# Shaping a Minibinder Against a NUDIX Hydrolase

The target was a NUDIX hydrolase from an unclassified Nocardiopsis, possibly one domain of the protein: MSDPVIDLCVVLFREDGWVLLGERQNTGFQDGRYAIPGGGLEPGESVAQGAARELYEEVGVTVDPDTLHCAHVTHHRAPNGRTRIGFFFTAPEWEGTPVNREPHLCARLAWKDPDDLPENTIPFAADVIARIRAGERFSAHGWD

The starting design was a 68-residue minibinder: MKKEFSKNSSLEEFLEALVMFKDAKNDEEELEALEQIKNFIEARGKEQSPRIFSMLPTVKSMMKDIRQ

Modelled complex:
Amino acid sequence: MSDPVIDLCVVLFREDGWVLLGERQNTGFQDGRYAIPGGGLEPGESVAQGAARELYEEVGVTVDPDTLHCAHVTHHRAPNGRTRIGFFFTAPEWEGTPVNREPHLCARLAWKDPDDLPENTIPFAADVIARIRAGERFSAHGWD
Amino acid sequence: MKKEFSKNSSLEEFLEALVMFKDAKNDEEELEALEQIKNFIEARGKEQSPRIFSMLPTVKSMMKDIRQ
């Protein structure tokens, strides 16, 4: 029995409602498009701990995992039948100023207006952001 | 509807609980789905499913948030 793949993100919303996105580069997947920063669960951590770790590793800001709010969960079934579950947290506050800590894999970090996202925003990321703003806690995604 | 899980409960039973979450139409139904997910995780335990077990504190936190 194989466990699902678990993806972890902290979606940072600035006080004016703008959301932090990162433009992918040199990753081999969806390069040139804006995504929500995040990554995979590692052994020995909770999903909230992993989301906070990924946020620091990629963006350089610190949050207490215990203060994170899980705003949205996604279930994605890949064409090979493999299950992916995404946990999308929001943070009421964080320490530090966002900085691009992975410049060879991320071209830039940028605050974007969620009502006017760039055309090169990954559709899945745009959908999750919209659902979080609408107060929806779960969405399912099919074979893409 | 209440479902009992054990250490040997399958991944398919976990996915069925996720379908309950997907199909939920209100907070009460979301709580029922989350409770099934919580019960699955607790019954399987950390040793059997360490990656799924990593979700447990967050599942509990989501249930608390909805109940407020």

Three binder helices covered the site. Helix 1 laid F14 and L18 against target I85, and F21 against target R137 and F138. Helix 2 formed salt bridges from D27 and E30 to target R137. Helix 3 placed R51 and I52 by target D3 and P4, then ran M55, T58 and M62 across a hydrophobic surface including target V47, C70, V73 and F87.

All structures, and all judgments of whether a change helped, harmed or preserved binding, were computed rather than measured. Each candidate was made from and compared with the reference, the best design so far, initially the starting design. All mutations were in the binder.

## Helix 3 and the contacts around target R137

Candidate 1, F14Y+P50M+S54Y, was far less likely to bind, by the model. Binder F14 had rested on target I85, P50 had grazed target D3, and S54 had sat against target L41 and S46. All three side chains grew, but no reliable complex emerged to show whether crowding mattered.

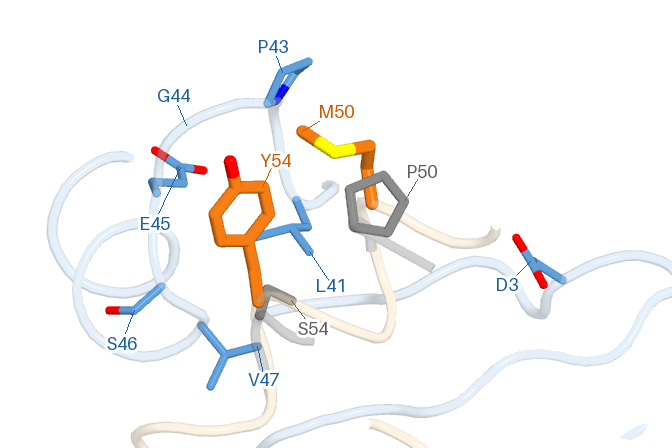
S54Y and P50M near target D3, L41 and P43 through V47, with old side chains gray, new ones orange and target residues blue. Each close-up shows one of several predicted models, with close polar atoms joined by dashes; some don't hold up in repeat predictions, and the text doesn't count them.

Candidate 2 carried F21L+S49N+S54A, and the model rated binding much less likely. A54 kept the serine's contacts, including a backbone hydrogen bond to target V47 that needs no hydroxyl. However, L21 missed target R137, N49 made no lasting contact, and binder R51 and I52 lost packing on the target's N-terminal segment. That loosening may have contributed.

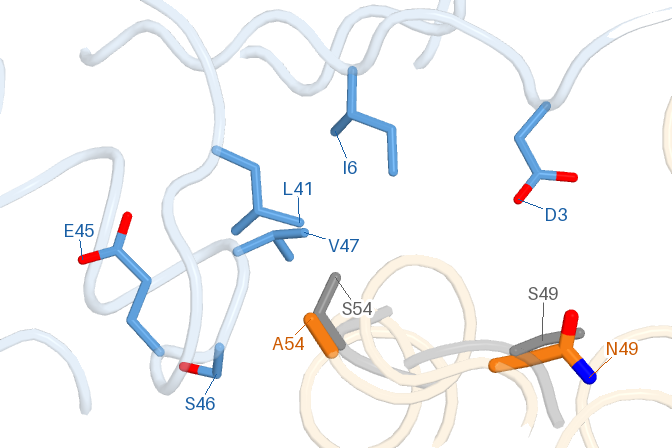
S54A and S49N with target D3, L41, S46 and V47.

With L15A+E30H+I66V, candidate 3 was predicted to be less likely to bind. V66 still touched target R137, but H30 offered that arginine only a hydrogen bond, plausibly a poor exchange for a salt bridge. A15 lost a light touch on target H75 and T83, and binder R51 lost its hydrogen bond to target P4.

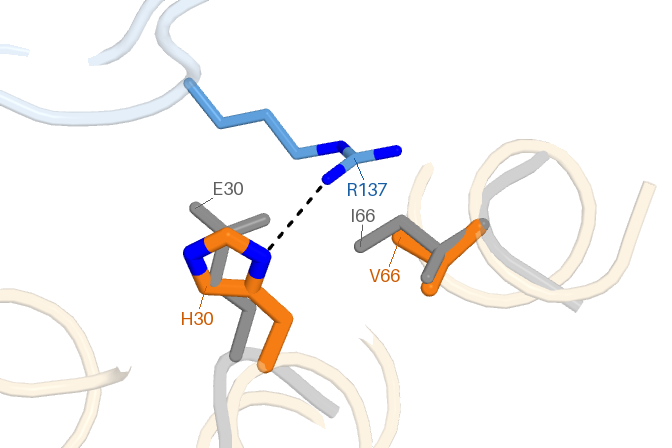
E30H and I66V beside target R137.

The model judged candidate 4, F14Y+L15Q+R51I, far less likely to bind. Y14 stayed on target I85, and Q15 reached target W143. I51 lay against target D3 and I6 without the hydrogen bond to the target P4 backbone, while binder M55 left target I6. A purely nonpolar side chain may suit position 51 poorly.

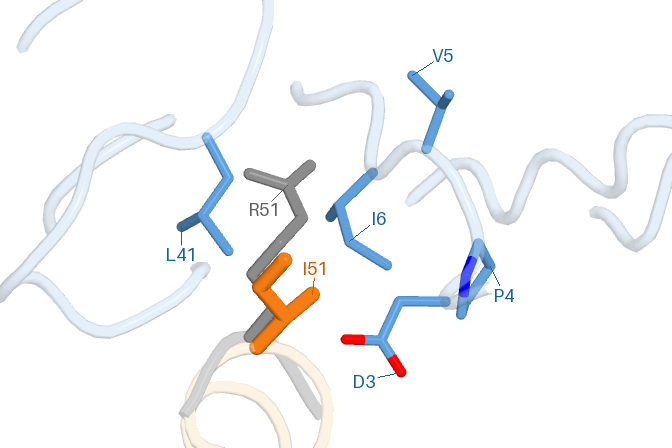
R51I among target D3, P4, I6 and L41.

For candidate 5, S10T+E30R, the modelled chance of binding fell sharply. No dependable pose was found. S10 had made no consistent contact, whereas E30 had paired with target R137, so placing a positive charge beside that arginine was the likelier cause.

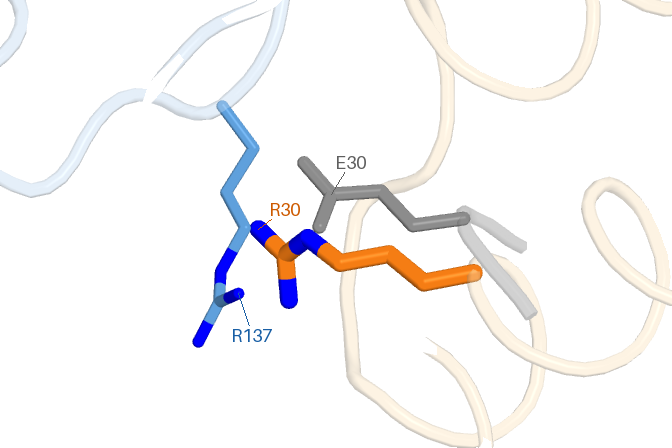
E30R next to target R137.

Candidate 6, R51Y+I52H, came out far less likely to bind in the model. Two rings replaced neighbours that had held target D3, P4 and L41. The binder could not be placed with confidence, leaving each ring's effect unknown.

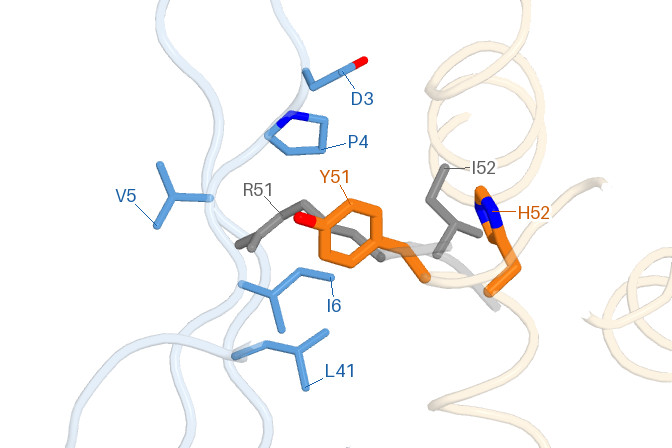
R51Y and I52H with target D3 through I6 and L41.

Candidate 7 combined K22R+R51Y and was much less likely to bind, by the model. R22 preserved the lysine's packing on target F138 and A140. Y51 hydrogen-bonded to the target backbone at I6 instead of P4, and binder I52 lost target D3 and P4, suggesting that the bulky ring disturbed the local fit.

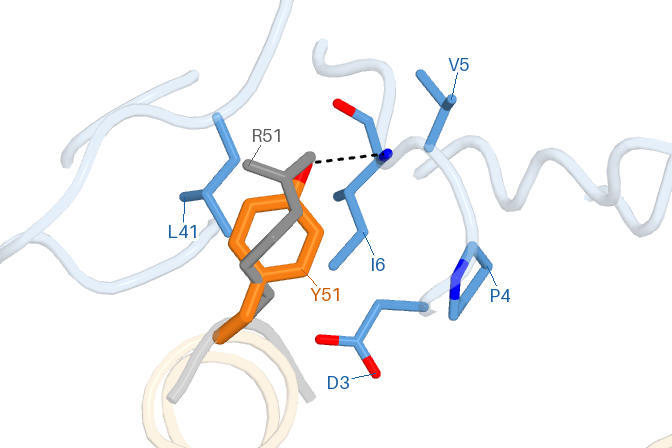
R51Y beside target D3, P4, I6 and L41.

F14Y+E30Y+I66T made candidate 8 far less likely to bind, according to the model. E30 and I66 had both leaned on target R137, and the mutations removed a negative charge and some nonpolar surface there. Without a trustworthy pose, that explanation remained tentative.

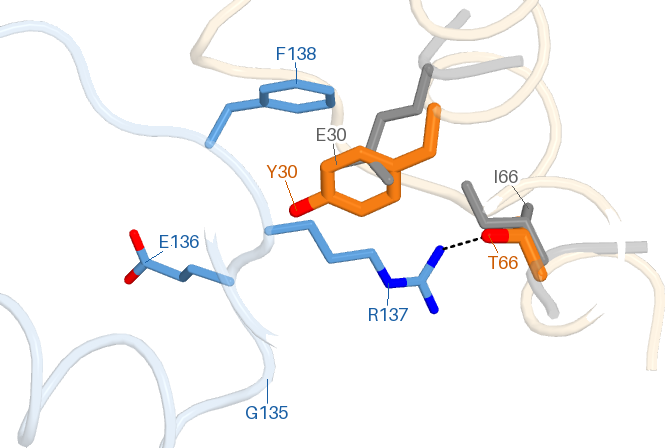
E30Y and I66T near target G135 through F138.

In candidate 9, S54E+M62E, predicted binding became much less likely. The complex was too uncertain to read, but M62 had covered target C70 and V73. Burying a carboxylate on such a surface would probably cost hydration without supplying a charged partner.

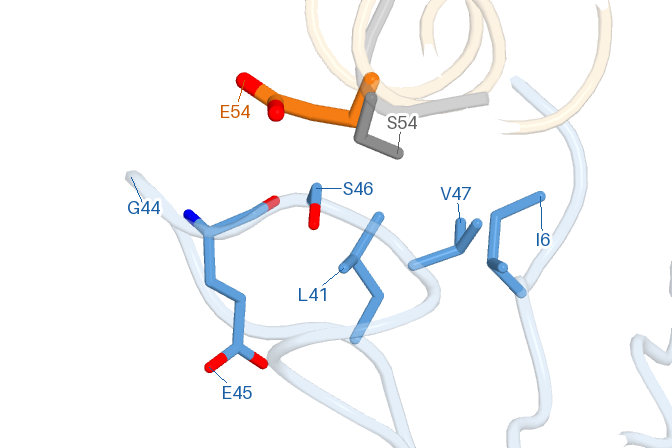
S54E with target L41, E45, S46 and V47.

## Helix 1 and the target's N-terminal segment

Candidate 10, L15I+F21S, was less likely to bind, by the model. I15 settled on target T83. S21 gave up target R137 but kept target F138, which binder E30, L34 and M62 now also touched. These gains apparently did not offset the losses, which included packing on target D3 and H69.

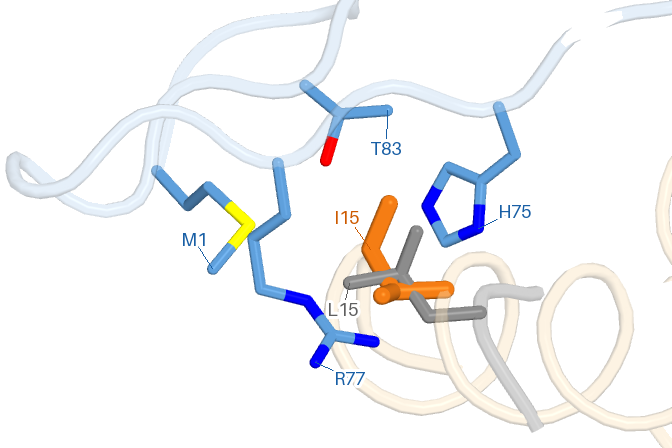
L15I among target M1, H75, R77 and T83.

Candidate 11 carried L15Y+R51N, and the model rated binding more likely. Where leucine had only brushed the surface, Y15 packed against target M1 and H75 and hydrogen-bonded to target T83. N51 retained the bond to the target P4 backbone, added one from its own backbone to target D3, and touched target I6. Either set of contacts could have explained the gain, and both mutations entered the new reference.

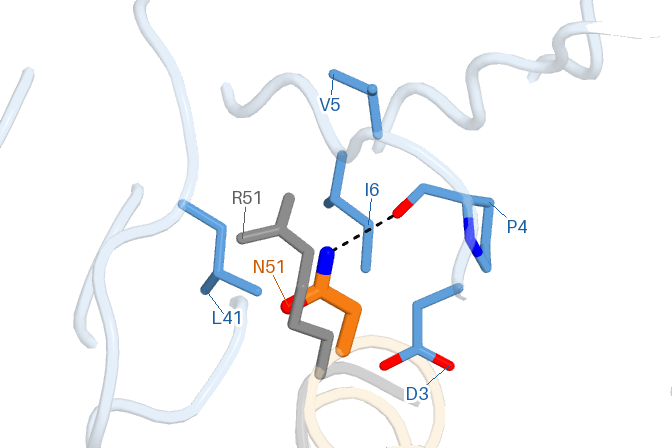
R51N with target D3, P4, I6 and L41.

The model found candidate 12, Y15E+I52L+M55I, less likely to bind than this reference. E15 exchanged the tyrosine's contacts for a salt bridge with target R77, while L52 stayed on target P4. The shorter, branched I55 kept target F87 and gained V47 but no longer reached the target's I6 or I85. Lost packing may have outweighed the new charge pair.

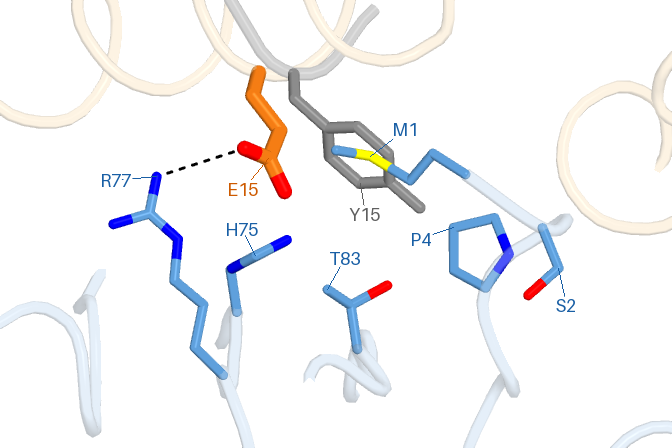
Y15E near target M1, H75, R77 and T83.

With L11I+F21N+I52T, candidate 13 had a far lower predicted chance of binding. I11 lost target M1, N21 lost target R137, and T52 remained on target P4. Binder Y15 also dropped its hydrogen bond to target T83. No single loss clearly accounted for so large a decline.

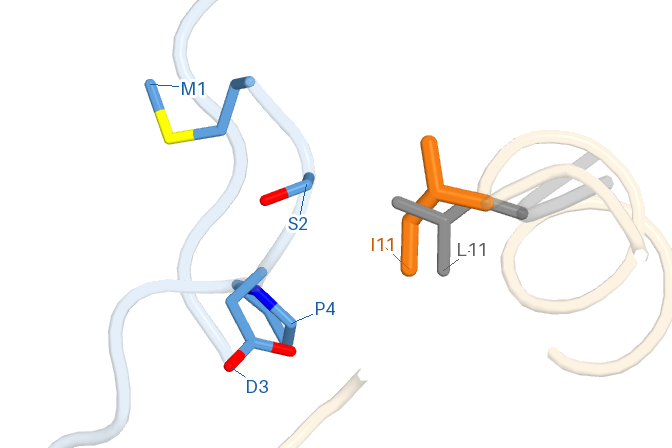
L11I beside target M1 through P4.

Candidate 14, Y15D+V19F+F21A, was more likely to bind, by the model, and became the reference. D15 left target M1 and T83, hydrogen-bonded to target H75 and touched target W143. F19 met both of these rings, whereas valine had reached only the tryptophan. A21 gave up target R137 but stayed on target F138, joined by binder L34 and M62. Closer engagement of the two rings plausibly helped, and F21 was evidently dispensable in this setting.

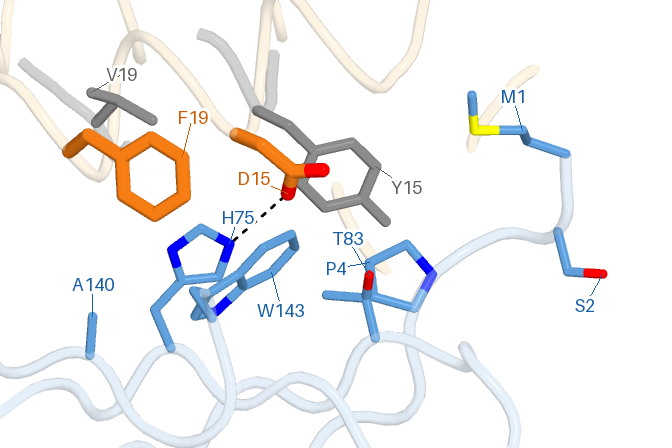
Y15D and V19F with target M1, H75, T83 and W143.

## The polar rim

Candidate 15, D27Y+S54Y, was about as likely to bind as the reference, by the model, and was not kept. Y27 replaced a salt bridge to target R137 with packing. Y54 shifted from target L41 toward target G44 and E45, preserving the backbone bond to target V47. Tyrosine was thus tolerable here, which cautioned against blaming it alone for candidate 1.

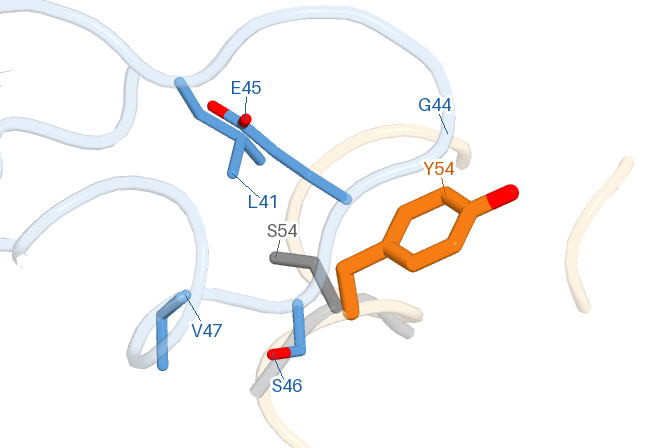
S54Y beside target L41 and G44 through V47.

N51D+M62I+D65E left the predicted chance of binding essentially unchanged in candidate 16. Of the asparagine's partners, D51 kept only target L41, and I62 traded target V73 and F138 for target R137. E65 hydrogen-bonded to target H69 and paired with target R137, while binder R44 and S49 picked up target D3. Gains and losses seemed to balance, and the reference stood.

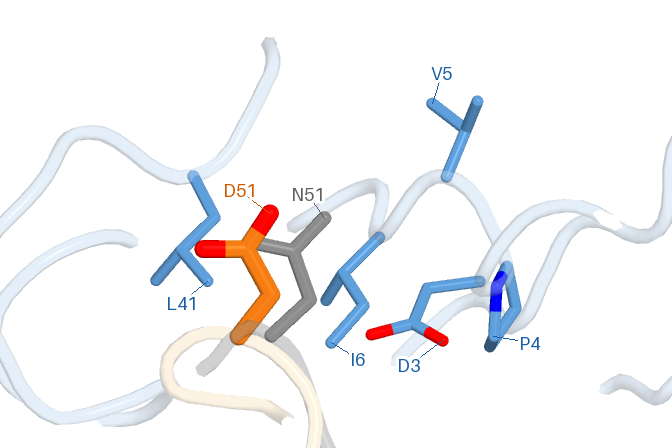
N51D with target D3, P4, I6 and L41.

The model rated candidate 17, D15N+D27Q, roughly as likely to bind, so the reference was retained. N15 reproduced the aspartate's contacts with target H75 and W143, suggesting that hydrogen bonding mattered more than charge there. Q27 lost the salt bridge to target R137 at little apparent cost.

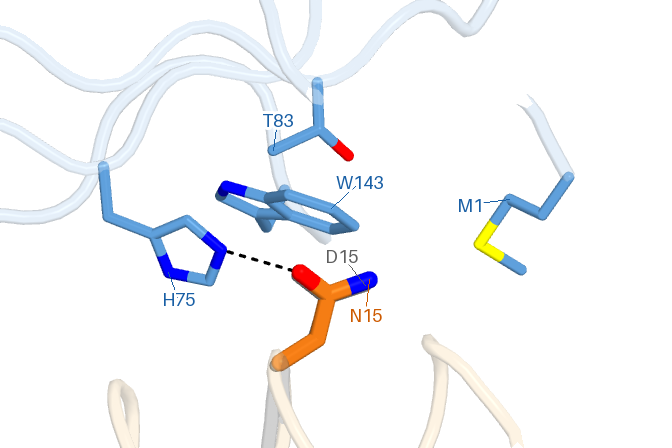
D15N among target M1, H75, T83 and W143.

Candidate 18, F14K+E30Q+P57N, was far less likely to bind, by the model. The binder adopted a different pose, in which K14 had left target I85 and N57 made no stable contact. Q30 touched target E136 and bonded to the backbone of target R137 instead of pairing with its charge. Losing a hydrophobic contact and a salt bridge together may have unseated the binder.

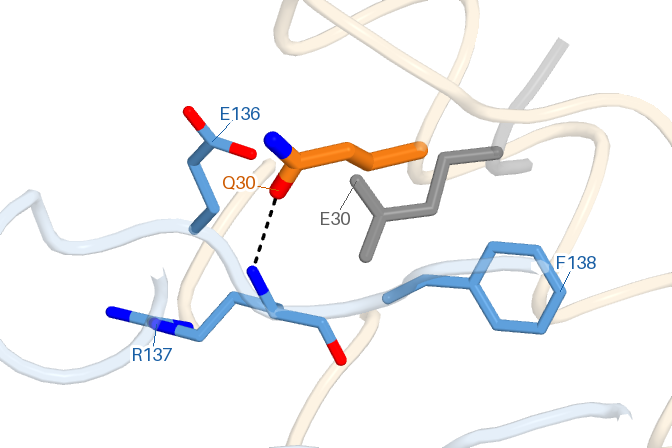
E30Q near target E136, R137 and F138, with the old binder laid onto the new pose.

## The interface as a whole

The best design was candidate 14, which differed from the start by L15D+V19F+F21A+R51N. By the model, it had a confident interface and was far more likely to bind than the starting design.

Its sequence was: MKKEFSKNSSLEEFDEALFMAKDAKNDEEELEALEQIKNFIEARGKEQSPNIFSMLPTVKSMMKDIRQ

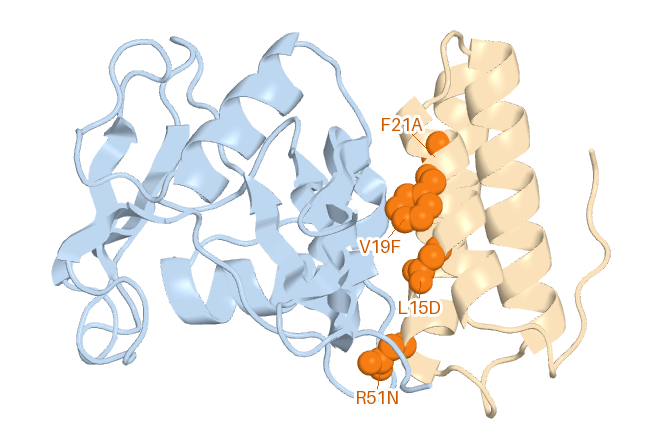
The whole final complex, with the target pale blue, the binder pale orange and side chains that differ from the start as orange spheres.

On helix 1, the predictions favored a short hydrogen-bonding side chain, D or N, at position 15 and aromatic F19 against target H75 and W143, alongside a small A21. Hydrophobic F14 and L18 covered target I85, H75 and F138. On helix 2, they favored negatively charged E30 facing target R137, while the D27 salt bridge appeared optional.

On helix 3, the predictions favored compact, polar N51 along the backbone of target D3 and P4, with I52 beside it. Position 54 hydrogen-bonded through its backbone and could accept a larger side chain. Binder M55, T58 and M62 supplied uncharged cover for the target's hydrophobic surface, although T58, like L18, was never varied.

The predictions disfavored replacing binder F14, E30 or I52, putting isoleucine or tyrosine at position 51, and placing an acid at position 62. Because every candidate combined mutations, each of these preferences remained an inference.